Nanobody design against a Cohaesibacter DUF3617 family protein

The target was a DUF3617 family protein from Cohaesibacter, possibly a single domain of it.

Target sequence: MASLLKATLLLFGLMGLMTTSVAAQSESCVQSRTIGNWENPFAGNRSDLTKLEVRAICNDQTVPHIQIKAYTACAPRDCTWGRSIAHRFDDTSFQVSYRTFFAKRTVTVSINGKRMDAQVFDDYHDRRKPDEMRKFVLWKK

Starting nanobody, numbered sequentially along the chain: QVQLVESGGGLVQAEGSLRLSCLVSGDYFKIYFLGWYRQAPGKQREFVARIFSNDFKVYADSVRGRFTISKDNSKKTLYLQMGSLQPEDTAVYYCRLFSGREYWGQGTQVTVSS

Backbone model:
């Protein structure tokens, strides 16, 4: 009787810990001010970077993957370069690449408080077109 | 073993200028970025400036327009040119290297008198 009750309590305790661990791991995995929407209200030219959406992917990993979706100025509404996994330098600095129709775009970001400095390096597929380097400032929303 | 050694700190009057140096030595895998951080008495260490290997430079709002970060790869030296210094810039300034892991220097004291 006592040993069966102890075994039952241990099994229920382990099940509870597993569900609690999933919830706790989800919270500890995504507790950074870098996560969220970063917007450039001063985008004035076509293809200017208008938004970066920074997300963490916490699939049972101890170190989350950082995913970034990029948006650009387009009519009638923003275009997107899609969503890609970022290379993480540290908690505030990332680099991510997108293969778009005209160019490979590499975005390097550095975050300080509510400000993000971003560099876009455009490596055009047409070898007659020179590479471009563009800089943007985005703000946490 | 990687070492970062800061120099060029000291006492300077308000509106003055200083140039900090950080000599990087030892075996590191790859430089992703170098940076300057500072810590005033009783405050948390704060970001000042960062330079990526491709010369992309980033500054804290409080120093933008007054400070300039640069590097000389041949001398393995990081610089911080500080202009229009104010008493609020008084702090210990630290050099940081990120090369897959972070490395910190011992710091150099900058004191700005009014």
């Amino acid at each position: 009787m006592a040993s069966l009750l102890k075994a039952t309590l241990l099994l229920f305790g382990l099940m509870g810990l597993m569900t609690t661990s999933v919830a706790a791991q989800s919270e500890s995995c995504v507790q950074s001010r870098t996560i969220g929407n970063w917007e450039n209200p001063f985008a004035g030219n076509r293809s200017d970077l208008t938004k970066l959406e920074v997300r963490a992917i916490c699939n049972d990993q101890t170190v989350p993957h950082i995913q970034i979706k990029a948006y650009t100025a387009c009519a009638p509404r923003d275009c997107t370069w899609g969503r890609s996994i970022a290379h993480r330098f540290d908690d505030t600095s990332f680099q991510v690449s997108y293969r778009t129709f005209f160019a490979k775009r590499t975005v390097t970001v550095s975050i300080n408080g509510k400000r993000m400095d971003a560099q876009v390096f455009d490596d055009y597929h047409d070898r007659r077109k020179p590479d471009e380097m563009r800089k943007f400032v985005l703000w946490k929303k | 073993q990687v070492q970062l050694v800061e120099s060029g700190g000291g006492l300077v009057q308000a509106e003055g200028s200083l140039r900090l140096s950080c000599l990087v030595s030892g075996d590191y895998f790859k430089i992703y970025f170098l940076g300057w951080y500072r810590q005033a008495p009783g405050k948390q260490r704060e970001f000042v400036a960062r330079i990526f290997s491709n010369d992309f430079k980033v500054y804290a709002d409080s120093v933008r327009g007054r400070f300039t970060i640069s590097k000389d790869n041949s001398k393995k030296t990081l610089y911080l040119q500080m202009g229009s210094l104010q008493p609020e810039d008084t702090a210990v300034y630290y050099c940081r290297l990120f090369s897959g892991r972070e490395y910190w220097g011992q710091g150099t004291q900058v004191t700005v008198s009014s």

Every structure and outcome here was computed, and none was measured.

The first mutant was Asn54Tyr/Val58Thr, both in CDR2. Asn54 had hydrogen-bonded to the target's Gln119, and Val58 had rested on its Ser110 and Asp117. By the model, the mutant was less likely to bind than the starting design, which remained the incumbent. No reliable pose emerged, so contacts could not explain the result.

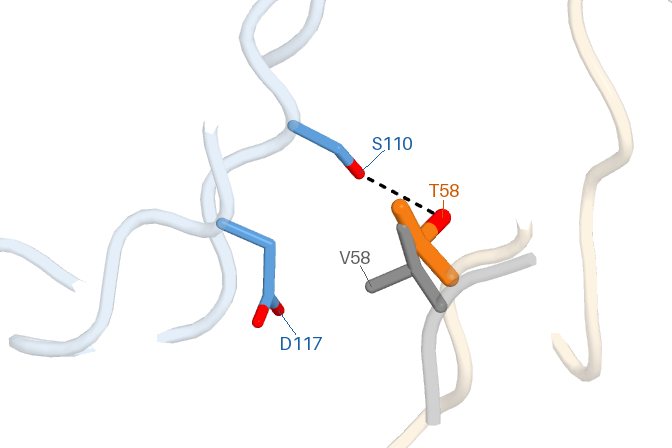
Val58Thr, with the old side chain in gray, the new one in orange and the target's Ser110 and Asp117 in blue. In every panel, a dashed line is a polar contact in that particular model; the description keeps to bonds found in a majority of the models.

Tyr32Ile/Phe56Trp changed a CDR1 ring lying against the target's Phe89 and a CDR2 ring covering its Thr108, Asp117, Ala118 and Gln119. The model rated this pair less likely to bind, and it was dropped. Its placement was uncertain; lost aromatic contact or the bulkier tryptophan could have been responsible.

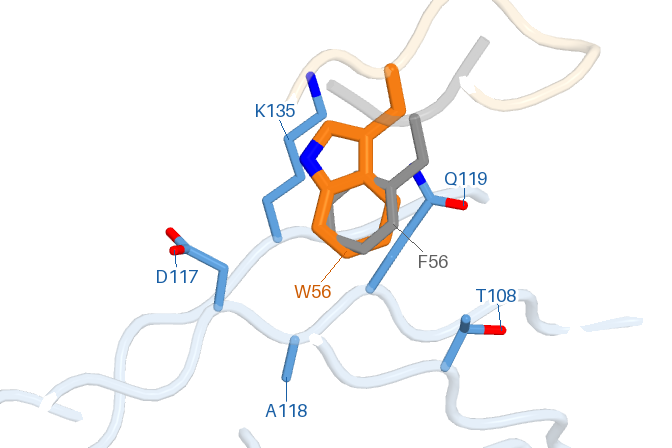
Phe56Trp beside target Thr108, Asp117, Ala118, Gln119 and Lys135.

Phe33Pro/Asn54Tyr replaced a CDR1 residue touching target Phe89 and Asp90, along with the asparagine bonded to target Gln119. This mutant was far more likely to bind, by the model, and became the incumbent. Pro33 stayed against Phe89, while Tyr54 reached the target's Phe121 and Met133, a hydrophobic patch well suited to a ring. The binder's Arg50 also gained a hydrogen bond to target Thr92, and its Phe98 met Asp90. A smaller, rigid residue at 33 may have let these neighbors settle closer, though neither swap was tested alone.

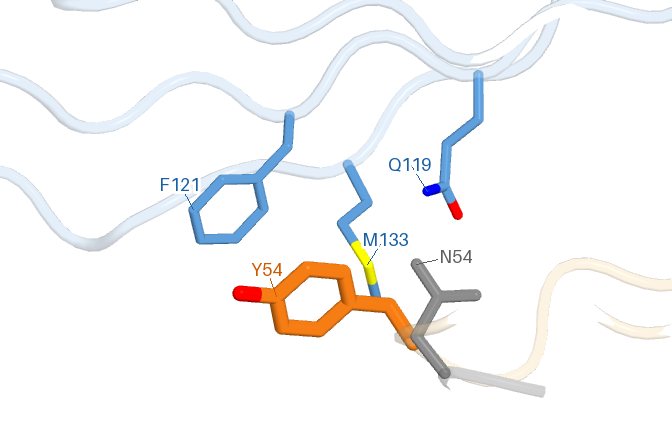
Asn54Tyr with target Gln119, Phe121 and Met133.

Tyr54Asn/Ser99Thr took the ring off target Phe121 and Met133 and altered a CDR3 serine that grazed target Phe89. The model judged it about as likely to bind, and the incumbent stayed. Asn54 hydrogen-bonded to target Thr108, Thr99 brushed Phe89 and Asp90, and the binder's Asp61 formed a salt bridge with target Arg115. These polar contacts may have offset the missing ring. The result also suggested that Pro33 had supplied much of the preceding gain.

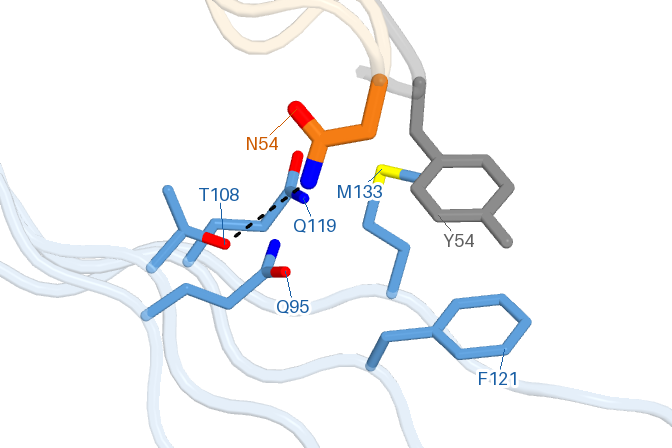
Tyr54Asn among target Gln95, Thr108, Gln119, Phe121 and Met133.

In Pro33Asn/Phe52Pro, the proline had touched target Phe89, and CDR2's Phe52 had spanned target Phe89, Ser93, Thr108 and Ser110. Binding became far less likely in the model, and the mutant was discarded. It had no dependable pose. Proline at 52 probably removed a central contact surface and may have distorted the loop, although the polar Asn33 could have contributed.

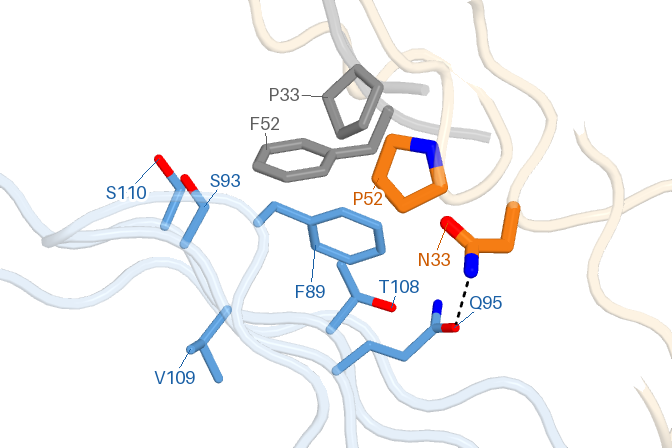
Phe52Pro and Pro33Asn near target Phe89, Ser93, Gln95, Thr108, Val109 and Ser110.

Val58Thr/Phe98Ile changed the valine on target Ser110 and Asp117 and the CDR3 ring on target Phe89 and Asp90. The model found the mutant more likely to bind, and both swaps were carried forward. Each new residue kept its predecessor's partners, and Thr58, shaped like valine but bearing a hydroxyl, added a hydrogen bond to Ser110. The binder's Arg50 bonded to the backbone of target Ile111, and its framework Arg64 formed a salt bridge with Asp117. This richer polar network plausibly helped. The incumbent now held both swaps of the first mutant, so their effect seemed to depend on the surrounding residues.

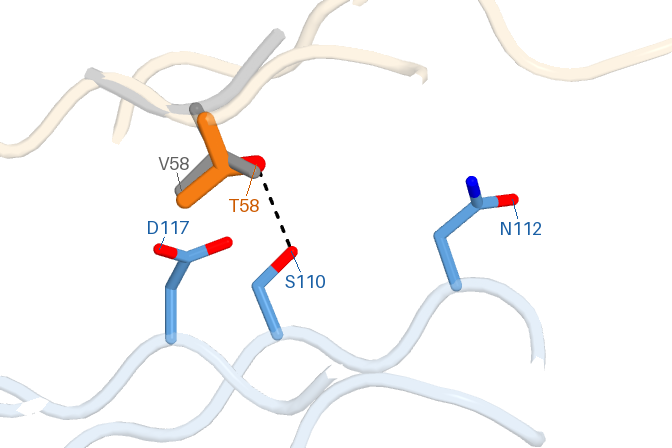
Val58Thr beside target Ser110, Asn112 and Asp117.

Phe29Gln/Ile31Thr replaced two hydrophobic CDR1 residues, neither in lasting contact with the target. It was more likely to bind, by the model, and took over as the incumbent. The polar replacements made no steady contact either, so the interface did not explain the gain; an effect on loop shape was one possibility.

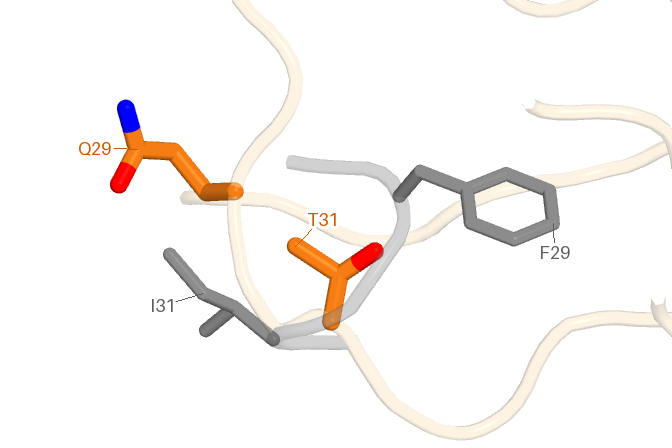
Phe29Gln and Ile31Thr, with the old binder laid onto the new pose and no target residue close enough to draw.

Tyr54Arg/Arg96Ser removed the ring on target Phe121 and Met133 together with CDR3's salt bridge to target Asp90. The model made this mutant far less likely to bind, and it was rejected. Neither new residue held onto the target, and the pose shifted. The binder's Arg50 lost its bonds to target Thr92 and Ser110, and its Arg64 left target Arg115. Arginine was probably a poor match for the hydrophobic patch, and serine too short and uncharged to hold Asp90.

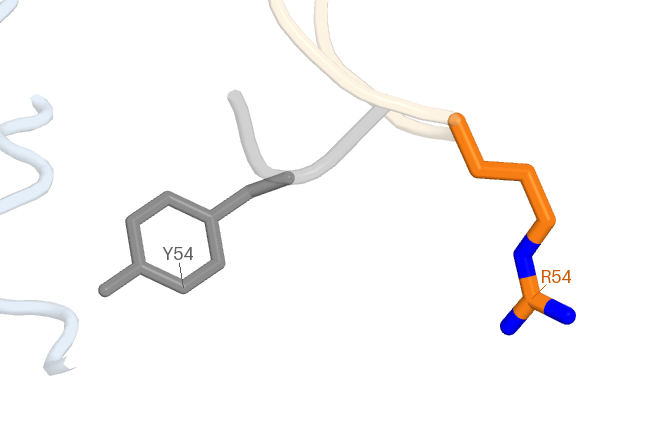
Tyr54Arg, with the old binder laid onto the new pose and no target residue within drawing range.

Tyr54Asn/Ile98Gly changed the same tyrosine and the isoleucine resting on target Phe89 and Asp90. Modelled binding was less likely, leaving the incumbent in place. Asn54 hydrogen-bonded to target Gln119, while Gly98 only skimmed Phe89 and Asp90. Both positions had given up nonpolar surface, which probably accounted for the decline.

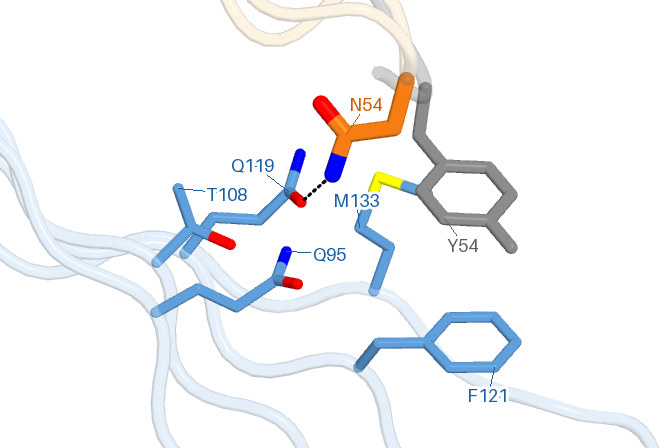
Tyr54Asn with target Gln95, Thr108, Gln119, Phe121 and Met133.

Arg50Tyr/Phe52His involved two well-connected CDR2 residues. Arg50 had a salt bridge to target Asp90 and hydrogen bonds to target Thr92, Ser110 and the Ile111 backbone, while Phe52 lay across target Phe89, Ser93, Thr108 and Ser110. The mutant came out far less likely to bind in the model and was set aside. No trustworthy pose was found. Tyrosine lacks arginine's charge and multiple hydrogen-bond donors, and histidine is more polar than phenylalanine, so either could have hurt.

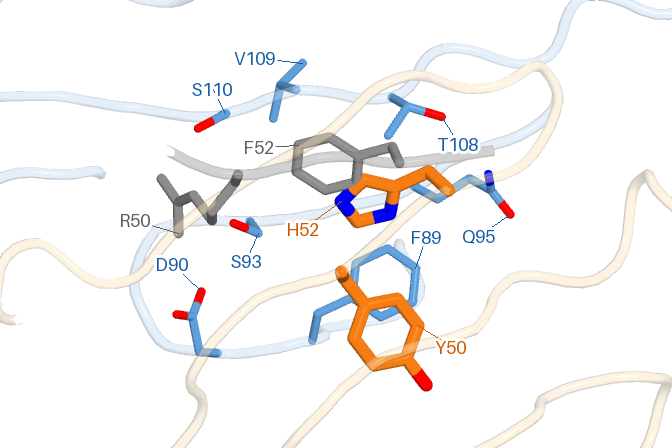
Phe52His and Arg50Tyr near target Phe89, Asp90, Ser93, Gln95, Thr108, Val109 and Ser110.

Asp55Glu/Ile98Val lengthened a CDR2 acid that just reached target Lys135 and shortened the isoleucine on target Phe89 and Asp90. By the model it was less likely to bind, so the incumbent stood. Glu55 remained at the fringe of Lys135, and Val98 kept Phe89 but lost Asp90. As with glycine, the smaller residue at 98 may have left the site underfilled.

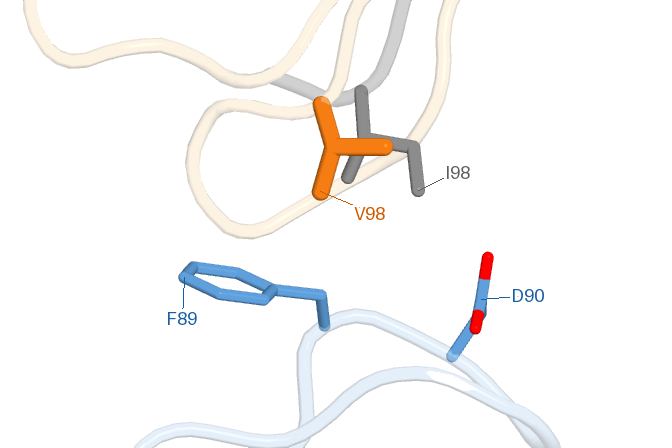
Ile98Val beside target Phe89 and Asp90.

Pro33Val/Ile98Tyr swapped two residues on target Phe89, the isoleucine also touching Asp90. The modelled likelihood of binding was essentially unchanged, and the swaps were not kept. Both new residues lay against Phe89, and Tyr98 traded Asp90 for a hydrogen bond to target His87. Elsewhere, the binder's Tyr32 met His87, its Tyr37 bonded to Asp90, and its Arg50 rested on target Ser93. This region apparently accepted another arrangement that kept Phe89 covered.

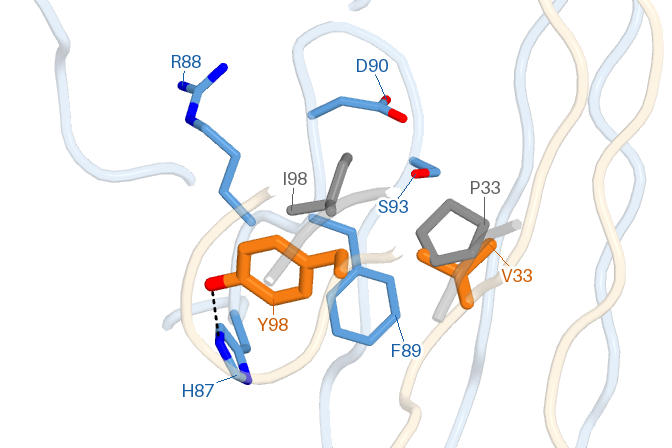
Ile98Tyr and Pro33Val among target His87, Arg88, Phe89, Asp90 and Ser93.

Tyr54Asn/Lys57Thr paired removal of the ring on target Phe121 and Met133 with a swap at a CDR2 lysine that had no stable target partner. The model considered it less likely to bind, and it went no further. Asn54 bonded to target Gln119, and Thr57 stayed clear of the target. This pointed toward the lost ring, although the earlier even result with Asn54 suggested that its cost depended on context.

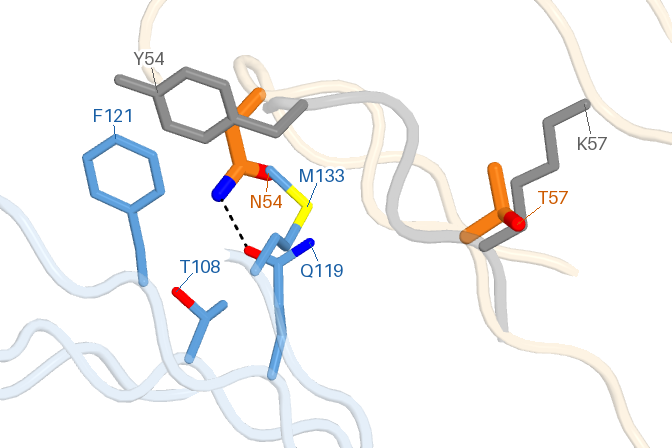
Tyr54Asn near target Thr108, Gln119, Phe121 and Met133.

Arg50Gly/Phe56Tyr removed the side chain linking target Asp90, Thr92, Ser110 and Ile111, and added a hydroxyl to the ring over target Thr108, Asp117, Ala118 and Gln119. The mutant was far less likely to bind, by the model, and was not retained. It adopted a different pose, with Gly50 scarcely reaching target Phe89 and Tyr56 keeping only Thr108 and Gln119. Losing the arginine's network probably unseated the binder, though the tyrosine may have contributed.

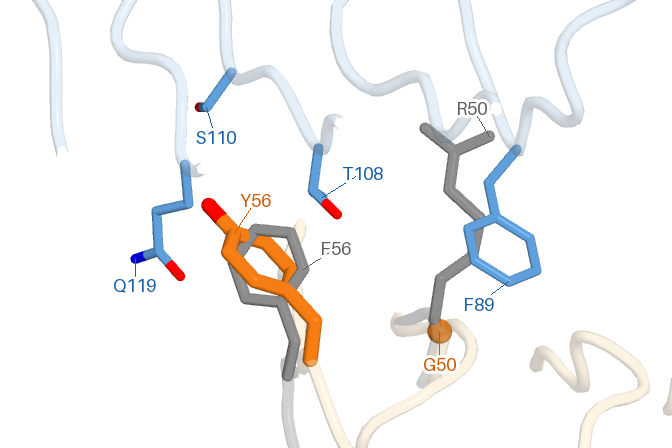
Phe56Tyr and Arg50Gly with target Phe89, Thr108, Ser110 and Gln119, the old binder laid onto the new pose.

Pro33Glu/Arg50Tyr replaced the proline on target Phe89 and that same networked arginine. The model put binding as far less likely, and the incumbent held. The pose was unresolved, but removing a positive charge and adding a negative one near target Asp90 was plausibly unfavorable.

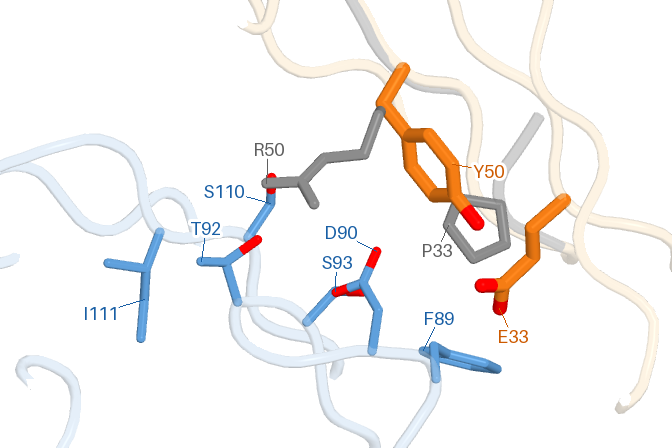
Arg50Tyr and Pro33Glu laid onto the earlier design's pose, with target Phe89, Asp90, Thr92, Ser93, Ser110 and Ile111.

Tyr32Asp/Phe56Trp changed a tyrosine that by now only grazed target Phe89, and the ring over target Thr108, Asp117, Ala118 and Gln119. It proved far less likely to bind in the model and was dropped. Asp32 had no steady contact, whereas Trp56 kept the old partners and added target Val109, Ser110 and Lys135. The broader contact did not rescue the mutant; the indole may have fitted poorly, or the acid may have disturbed CDR1.

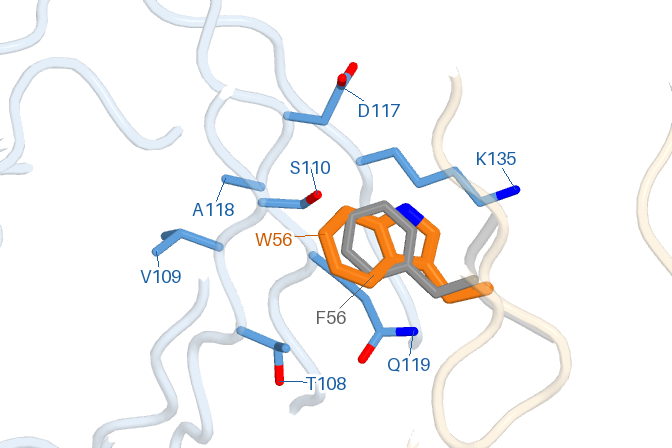
Phe56Trp against target Thr108, Val109, Ser110, Asp117, Ala118, Gln119 and Lys135.

Asp55Tyr/Phe56Tyr replaced the acid at the edge of target Lys135 and the neighboring phenylalanine on the target's Thr108 and Asp117 to Gln119. The model ranked it far less likely to bind, and neither swap was kept. Without a credible pose, crowding in CDR2 or lost attraction to Lys135 remained only guesses.

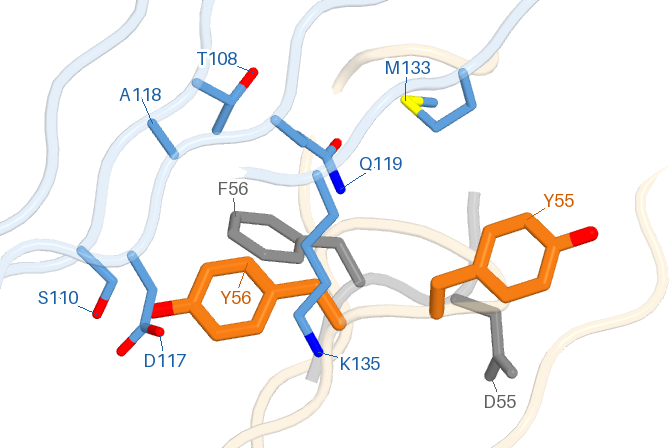
Phe56Tyr and Asp55Tyr near target Thr108, Ser110, Asp117, Ala118, Gln119, Met133 and Lys135.

Pro33Ile/Arg50Phe put hydrophobic residues in place of the proline on target Phe89 and the arginine bonded to target Asp90, Thr92, Ser110 and Ile111. Binding was far less likely, by the model, and the incumbent remained. The binder could not be placed with confidence. Since the similar Val33 had been tolerated, the likelier cause was Phe50, whose ring could supply none of the arginine's polar bonds.

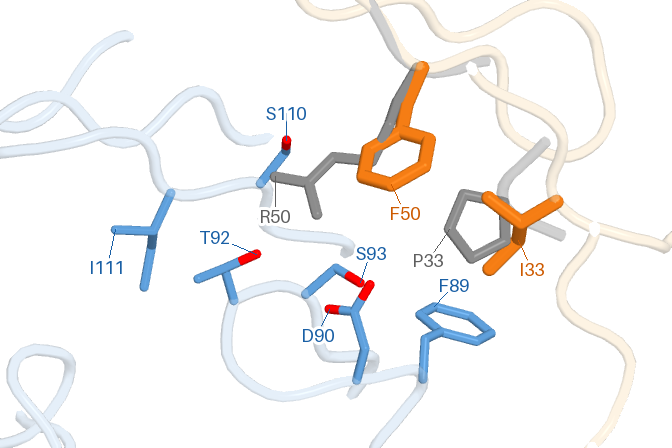
Arg50Phe and Pro33Ile laid onto the earlier design's pose, with target Phe89, Asp90, Thr92, Ser93, Ser110 and Ile111.

The best design overall was Phe29Gln/Ile31Thr/Phe33Pro/Asn54Tyr/Val58Thr/Phe98Ile. By the model it was far more likely to bind than the start, and its predicted interface was confident.

Final sequence: QVQLVESGGGLVQAEGSLRLSCLVSGDYQKTYPLGWYRQAPGKQREFVARIFSYDFKTYADSVRGRFTISKDNSKKTLYLQMGSLQPEDTAVYYCRLISGREYWGQGTQVTVSS

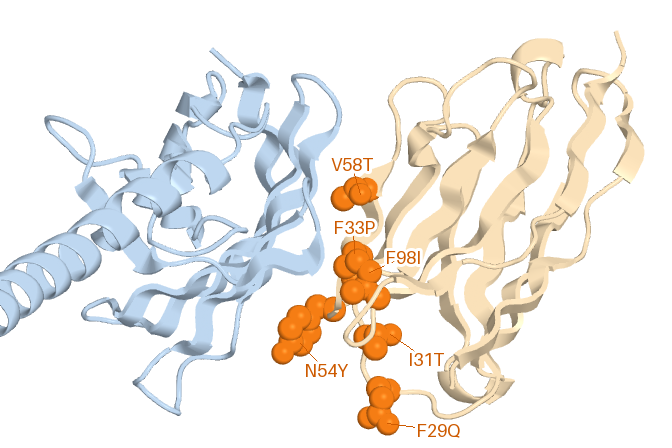
The final complex, with the target pale blue, the binder pale orange and side chains differing from the start as orange spheres.

The predictions favored a binder that covered the target's strands with nonpolar side chains and anchored itself through arginines. Binder Arg50 linked target Asp90, Thr92, Ser110 and Ile111, and binder Arg96 also paired with Asp90. Target Phe89 was best served by a compact residue at 33, isoleucine or possibly tyrosine at 98, and Phe52. Further along, the predictions favored Phe56 over target Thr108 and Asp117 to Gln119, Tyr54 on target Phe121 and Met133, and a small hydroxyl-bearing residue at 58 for target Ser110. In the framework, Phe47 rested on target Asn112, and Arg64 paired with target Asp117 despite the like charge of nearby Arg115. Polar residues were preferred at binder positions 29 and 31, away from the interface.

Because the swaps came in pairs, the cautions belonged to combinations. The predictions disfavored mutants that removed Arg50 or Arg96, replaced Tyr32, Phe52 or Asp55, enlarged Phe56, shrank Ile98, or put a polar or acidic residue at 33.